# Antibody variants against an Rha family transcriptional regulator

The starting design is an antibody Fv modelled against an Rha family transcriptional regulator from Pseudomonadota.

Target: MDDPNAIINKLGGTSAVAQIFNIKPGSVSEWRHTGIPPARLMYLRLAHPEIFSNVPTESKPRDRAASPA

Starting design: VH: EVQLVESGGGLVQPGGSLRLSCAASGFTFSRRSMNWVRQAPGKGLEWVGEIYIEPVDYTTHYAESVKGRFTISRDDSKNSLYLQMNSLKTEDTAVYYCARGQRPSPFYTDPNDAEAPWGQGTTVTVSS VL: DIVMTQTPLSLSVTPGQPASISCKSSQSVEDDDGTNYLNWVLQKPGQSPQRLIYEASNRASGVPDRFSGSGSGTDFTLKISRVEAEDVGVYYCMQDLDEYTFGQGTKLEIK

Folding the sequences together gives this model.
């Protein structure tokens, strides 16, 4: 299973991925914690195959405060 | 060069319906998210809702004040954005603007791609 | 919702003098990469809104350099170094990290 943080960072970060889909950056930030939705991940594999050959797992993700409440 | 032109405003009674249109030109409409923003007389700007693009299934989001009553749609083949307004209330009286979504793009080569232009607005009056 | 609060709500400025507007958000508009999704929008009398500043400090195309934005997280400022007559209108801060929310607006007038 691909690490969403590694994929997002390899694509150029939160704002770059928000640009790809033309969505709000907050949605992409949420994906770092919940995972990239399968349909969006499929699109990225087709549109940006170069980043999926060697995507490293990001060490020690910081996701404890992802959901304020 | 980028143009957004709203139409379809008018006078309608409470509980009525109205459909607004926004004609877009000067950019690739199908690649940009779109928003509706309104301004009640003498008041500030209020976001109404948004619609995304086909790669994200044309996902829509709405302000709580209009959720369940308003529906945003788009027709990419006609470069057109729509707002269907049902169950209208006097509080919905406003000038309605369509606006191209903000695009955070580190690689823009056209300065117009970074802009979030607004149309001139169309007026909706909900009154007995 | 992220609530945006502007102060002051009204300014009356002598031409050539500076002006400053504050915007505070109820929660951070900074993403995990350090980008602040804070915009300043001007609505001149009888006109549609136009964007002045995006990402807290970047001027939109065609905006004079007498306009500057600063701040991060929850606390933002728009400054006009020398107010001109064409600057009259209502200034809104707006966040686009999530679903848009606007400040109440600051009306700038010439005295």
């Amino acid at each position: 299973m691909d690490d969403p943080n590694a994929i997002i960072n390899k694509l150029g970060g939160t704002s770059a991925v928000a640009q790809i889909f033309n969505i709000k950056p907050g949605s992409v930030s949420e994906w770092r914690h919940t995972g990239i939705p399968p349909a969006r991940l499929m699109y990225l594999r087709l549109a940006h195959p170069e980043i999926f050959s060697n995507v490293p797992t990001e060490s020690k993700p910081r996701d404890r405060a992802a959901s304020p409440a | 060069e980028v143009q957004l032109v709203e139409s379809g405003g008018g006078l309608v009674q409470p509980g009525g319906s109205l459909r607004l249109s926004c004609a877009a030109s000067g950019f690739t409409f199908s690649r940009r998210s779109m928003n509706w923003v309104r301004q009640a007389p003498g008041k500030g700007l209020e976001w109404v809702g948004e619609i995304y693009i086909e790669p994200v299934d044309y996902t829509t989001h709405y302000a709580e004040s209009v959720k369940g009553r308003f529906t945003i749609s788009r027709d990419d083949s006609k470069n057109s954005l729509y707002l269907q307004m049902n169950s209208l209330k006097t509080e919905d009286t406003a000038v309605y603007y369509c606006a191209r979504g903000q695009r955070p793009s580190p690689f823009y080569t056209d300065p117009n791609d970074a802009e979030a232009p607004w149309g001139q607005g169309t007026t909706v009056t909900v009154s007995s | 919702d992220i609530v945006m609060t502007q102060t002051p709500l009204s300014l009356s400025v002598t031409p050539g003098q500076p002006a400053s507007i504050s915007c505070k958000s109820s929660q951070s508009v900074e993403d995990d990469d350090g980008t602040n999704y804070l915009n300043w929008v001007l609505q001149k009398p009888g006109q549609s809104p136009q964007r002045l500043i995006y990402e807290a400090s970047n001027r939109a195309s065609g905006v004079p350099d007498r306009f500057s934005g600063s701040g991060s997280g929850t606390d933002f400022t728009l400054k006009i170094s020398r107010v001109e007559a064409e600057d009259v209108g209502v200034y809104y801060c707006m966040q686009d990290l999530d679903e848009y929310t606007f400040g109440q607006g600051t009306k700038l007038e010439i005295k």

The complexes are computer models, and every binding outcome is a prediction rather than a measurement. H: and L: mark the antibody's heavy and light chains, target residues have no prefix, and numbering is sequential along each chain.

CDR-H2 lies against Phe21, Ile23, Arg40 and Tyr43. H:Ser33 hydrogen-bonds to Asn22, while Lys24 forms a salt bridge with H:Glu50 and a backbone hydrogen bond with H:Tyr52. CDR-H3 rests on Gln19, CDR-L3 covers Pro25 and Gly26, and the aspartates of CDR-L1 meet Thr14 and Arg32. This design is the current lead until a mutant beats it.

## H:Ser105Tyr

Is H:Ser105Tyr neutral as far as binding goes?

Result: No, it is predicted to be highly detrimental. The serine hydrogen-bonds to Gln19, whereas the mutant has no reliable placement on the target. The ring may be too bulky here.

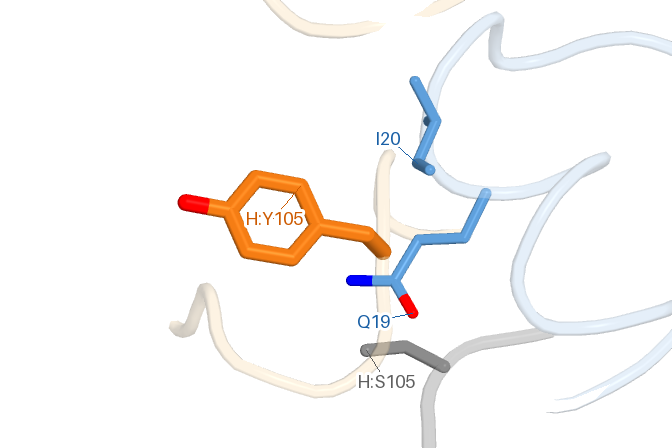
H:Ser105Tyr overlaid on the earlier pose near Gln19 and Ile20, with the old side chain gray, the new one orange and target residues blue. The close-ups each come from a single predicted structure, whose polar contacts are dashed; some don't hold up in repeat predictions, and the text doesn't count them.

## H:Ser105Ala

Does H:Ser105Ala strengthen binding?

Result: Yes, predicted binding strengthens, and this becomes the current lead. Alanine gives up the bond to Gln19, and H:Arg103 and L:Asp31 loosen their contacts. However, H:Phe107 now meets Ser15 and L:Asp32 hydrogen-bonds to Ser29, so a small nonpolar residue may let the loops settle better.

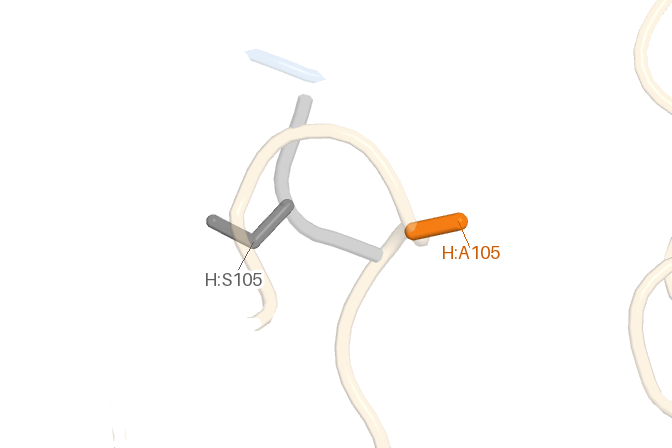
H:Ser105Ala, with the old binder overlaid on the new pose.

## H:Ser33Thr, L:Asp96Val and L:Asp98Trp

How do H:Ser33Thr, L:Asp96Val and L:Asp98Trp together affect affinity?

Result: Predicted affinity falls sharply, and no dependable binding position emerges. H:Ser33 hydrogen-bonds to Asn22, while both aspartates only graze the area around Lys24. Threonine's extra methyl could disturb the Asn22 bonds, but no swap can be blamed individually.

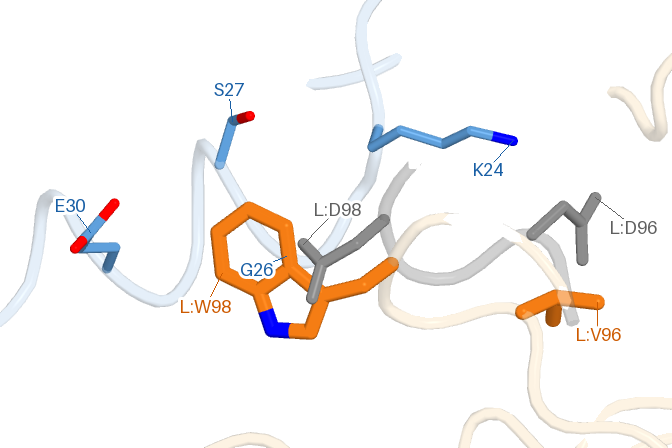
L:Asp98Trp and L:Asp96Val near Lys24, Gly26, Ser27 and Glu30.

## L:Asp31Leu

Should we expect L:Asp31Leu to improve the binder?

Result: No, expect a decline. Leucine turns slight contact into packing against Thr14, Ser15 and Pro25, and its neighbours gain hydrogen bonds to Ser15. Yet L:Asp32 stops packing against Arg32, and L:Asp33 loses its packing and backbone bond with Thr14. Those losses may outweigh the gains.

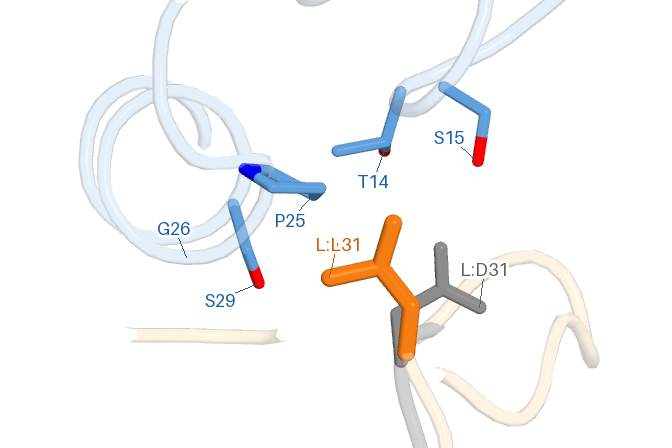
L:Asp31Leu near Thr14, Ser15 and Pro25.

## H:Pro55Leu

How does H:Pro55Leu compare with the current lead in affinity?

Result: It is predicted to outperform the current lead and replaces it. Proline lies against Tyr43, while leucine reaches Phe21 too. A longer hydrophobic side chain plausibly suits this aromatic patch, even though H:Ile53 loses its packing with Phe21.

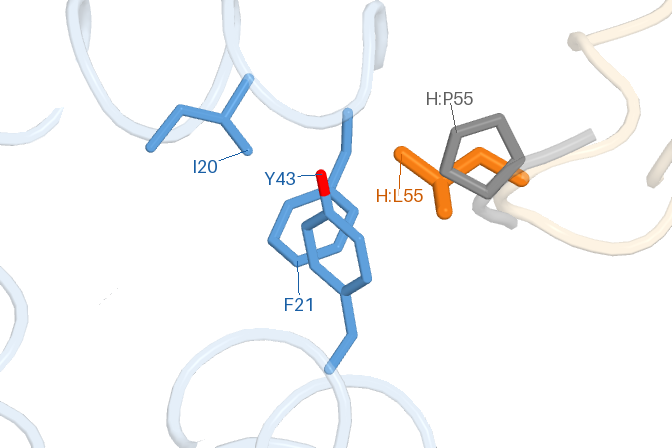
H:Pro55Leu beside Ile20, Phe21 and Tyr43.

## H:Leu55Met, H:Arg103Glu and H:Phe107Tyr

Do H:Leu55Met, H:Arg103Glu and H:Phe107Tyr make the binder stick better?

Result: No, modelled binding worsens. Methionine keeps leucine's aromatic partners, glutamate presses against Gln19 where arginine only brushes it, and the ring at H:107 shifts from Ala16 to Gln19. These contacts neither explain the decline nor single out a swap.

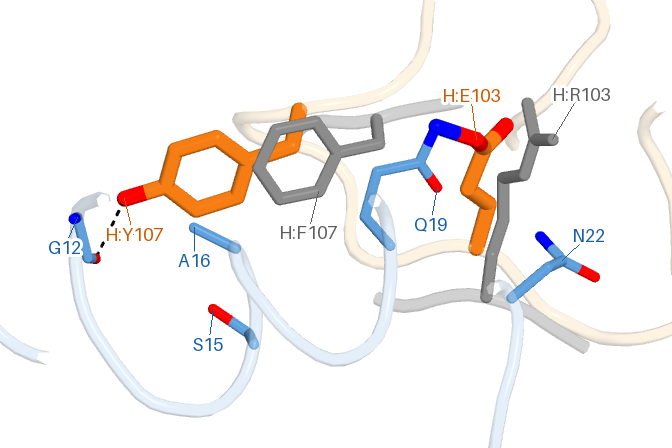
H:Phe107Tyr and H:Arg103Glu near Ser15, Ala16, Gln19 and Asn22.

## L:Asp96Trp, L:Leu97Phe and L:Asp98Ser

Is combining L:Asp96Trp, L:Leu97Phe and L:Asp98Ser a neutral change?

Result: No, it is predicted to be beneficial, and all three swaps join the current lead. Tryptophan rests against Pro25, which the aspartate hardly reaches. Phenylalanine keeps leucine's contacts with Pro25 and Gly26, including the backbone hydrogen bond to Gly26, and adds Ser29. Serine stays peripheral. Broad rings may suit a proline and glycine surface, though the credit belongs to the set.

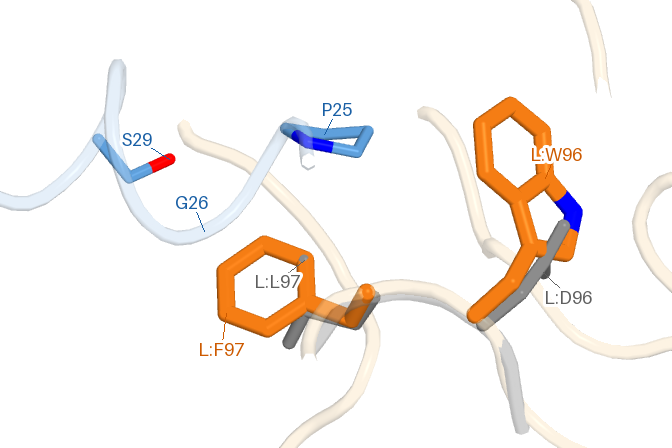
L:Leu97Phe and L:Asp96Trp beside Pro25, Gly26 and Ser29.

## H:Arg103Val

Does H:Arg103Val strengthen binding?

Result: No, predicted binding stays about the same. In the current lead, arginine lies along Gln19 and hydrogen-bonds to it, while valine only skims it. The bond appears dispensable, perhaps because water can replace it. Arginine stays.

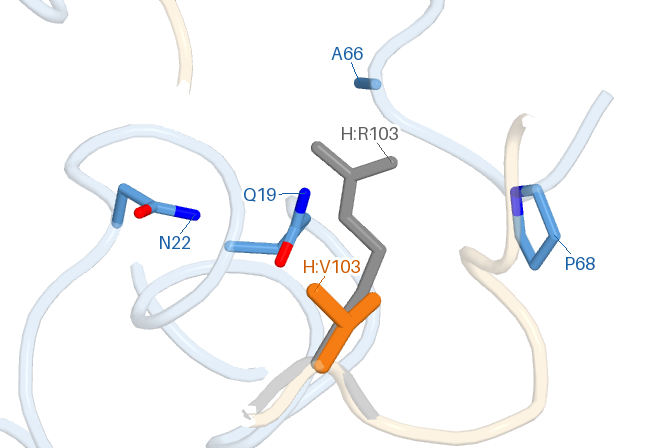
H:Arg103Val near Gln19, Asn22, Ala66 and Pro68.

## H:Glu50Tyr, H:Tyr52Trp and H:Leu55Ile

What do H:Glu50Tyr, H:Tyr52Trp and H:Leu55Ile do to affinity?

Result: Computed affinity drops steeply, and the mutant cannot be placed with any certainty. The swaps remove the charge paired with Lys24, enlarge the ring against Ile23 and reshape the side chain on Phe21 and Tyr43. Losing the salt bridge is a plausible cause, but it is not tested alone.

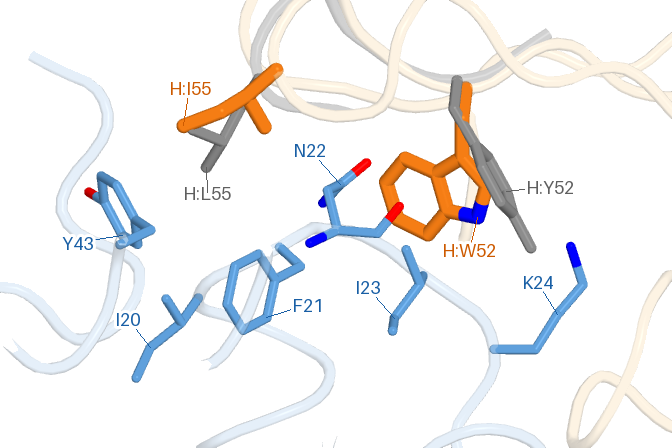
H:Tyr52Trp and H:Leu55Ile overlaid on the earlier pose near Phe21, Ile23, Lys24 and Tyr43.

## H:Arg32Phe

If we introduce H:Arg32Phe, should the binder improve?

Result: No, expect no meaningful change. Both side chains make only glancing contact with Asn22, suggesting a marginal position. H:Pro104 gains contact with Gln19, but the current lead stands.

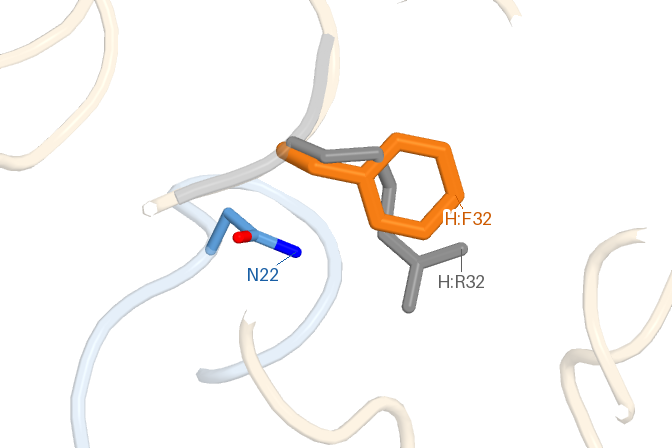
H:Arg32Phe near Asn22.

## L:Ser98Trp

How does the affinity of L:Ser98Trp compare with that of the current lead?

Result: The two are predicted to match closely, so serine stays. It scarcely reaches Lys24, whereas tryptophan lies against Gly26 and Glu30. Extra contact here brings no evident benefit.

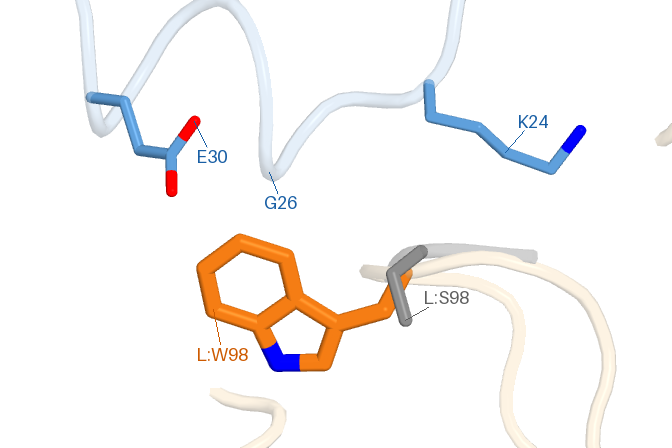
L:Ser98Trp near Lys24, Gly26 and Glu30.

## L:Glu99Gln

Does L:Glu99Gln help the binder hold the target?

Result: No, modelled binding stays roughly level, and the swap is not kept. Both residues only brush Lys24, so this charge seems to contribute little.

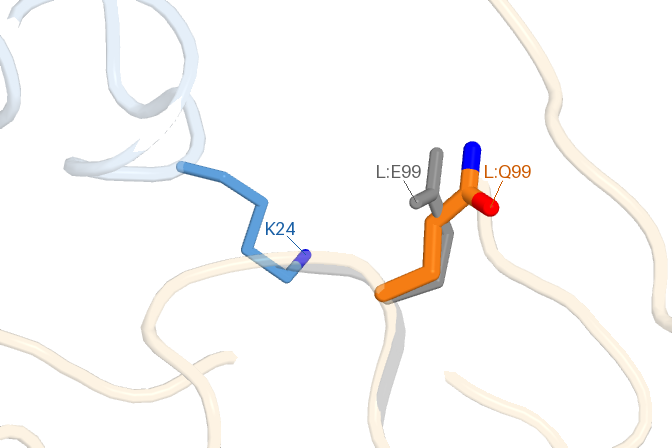
L:Glu99Gln near Lys24.

## H:Arg103Leu

Is H:Arg103Leu neutral for binding?

Result: Yes, it is predicted to be neutral, and arginine remains. Leucine loses the hydrogen bond to Gln19 and only grazes that residue and Asn22. As with valine, the loss has no apparent cost.

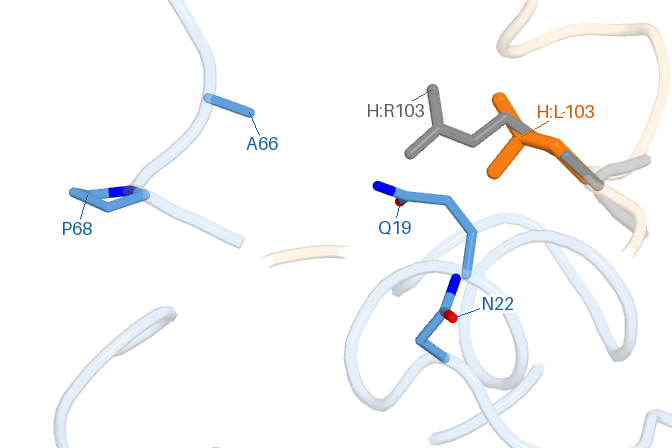
H:Arg103Leu near Gln19, Asn22, Ala66 and Pro68.

## H:Asp57Glu

Does H:Asp57Glu make binding stronger?

Result: No, predicted binding is about the same, so aspartate stays. It hardly reaches Arg40 in the current lead, while the longer glutamate forms a salt bridge. The cost of shedding water and restraining flexible side chains may cancel that attraction.

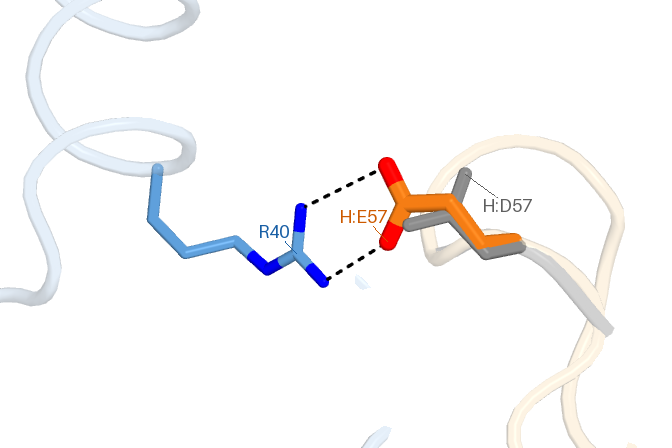
H:Asp57Glu beside Arg40.

## H:Phe107Leu

What effect does H:Phe107Leu have on affinity?

Result: No discernible effect is predicted, and phenylalanine stays. Its ring covers Ser15, Ala16 and Gln19, while leucine makes no lasting contact. The contacts do not explain why this loss is tolerated.

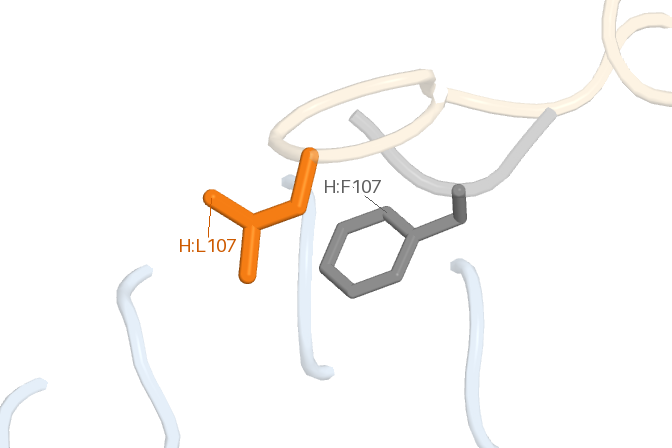
H:Phe107Leu, with the old binder overlaid on the new pose.

## The overall best design

The best design carries H:Pro55Leu, H:Ser105Ala, L:Asp96Trp, L:Leu97Phe and L:Asp98Ser. It is predicted to bind far better than the start, with a confidently modelled interface.

Final design: VH: EVQLVESGGGLVQPGGSLRLSCAASGFTFSRRSMNWVRQAPGKGLEWVGEIYIELVDYTTHYAESVKGRFTISRDDSKNSLYLQMNSLKTEDTAVYYCARGQRPAPFYTDPNDAEAPWGQGTTVTVSS VL: DIVMTQTPLSLSVTPGQPASISCKSSQSVEDDDGTNYLNWVLQKPGQSPQRLIYEASNRASGVPDRFSGSGSGTDFTLKISRVEAEDVGVYYCMQWFSEYTFGQGTKLEIK

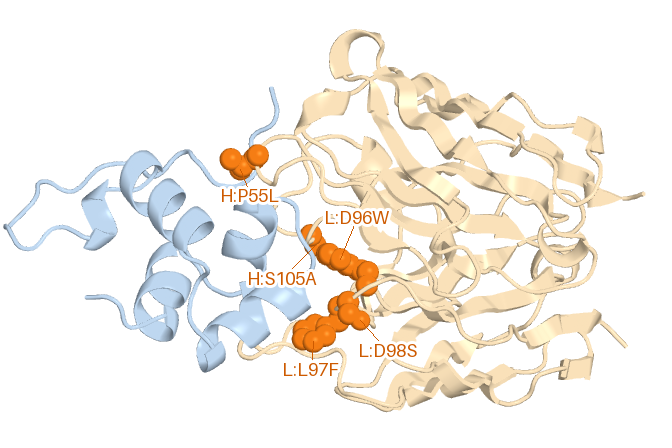
The final complex, with the target pale blue, the binder pale orange and side chains that differ from the start as orange spheres.

## What does this target want from a binder?

The predictions favor hydrophobic cover on two patches. H:Leu55 and H:Val56 meet the surface formed by Phe21, Ile23 and Tyr43. The aromatic L:Trp96 and L:Phe97, introduced together with L:Ser98, join L:Tyr37 around Pro25. At H:105, small nonpolar alanine is preferred.

The favored designs also keep their polar anchors: H:Ser33 at Asn22, H:Glu50 and H:Tyr52 at Lys24, and the CDR-L1 aspartates at Thr14 and Arg32. By contrast, the single swaps at H:32, H:57, H:103, H:107, L:98 and L:99 change little, even when they add or remove a contact.

The predictions argue against a bulky ring at H:105 and leucine at L:31. They also disfavor the combinations that alter the Asn22 and Lys24 anchors, and the set of H:Met55, H:Glu103 and H:Tyr107, although the individual culprits remain unknown.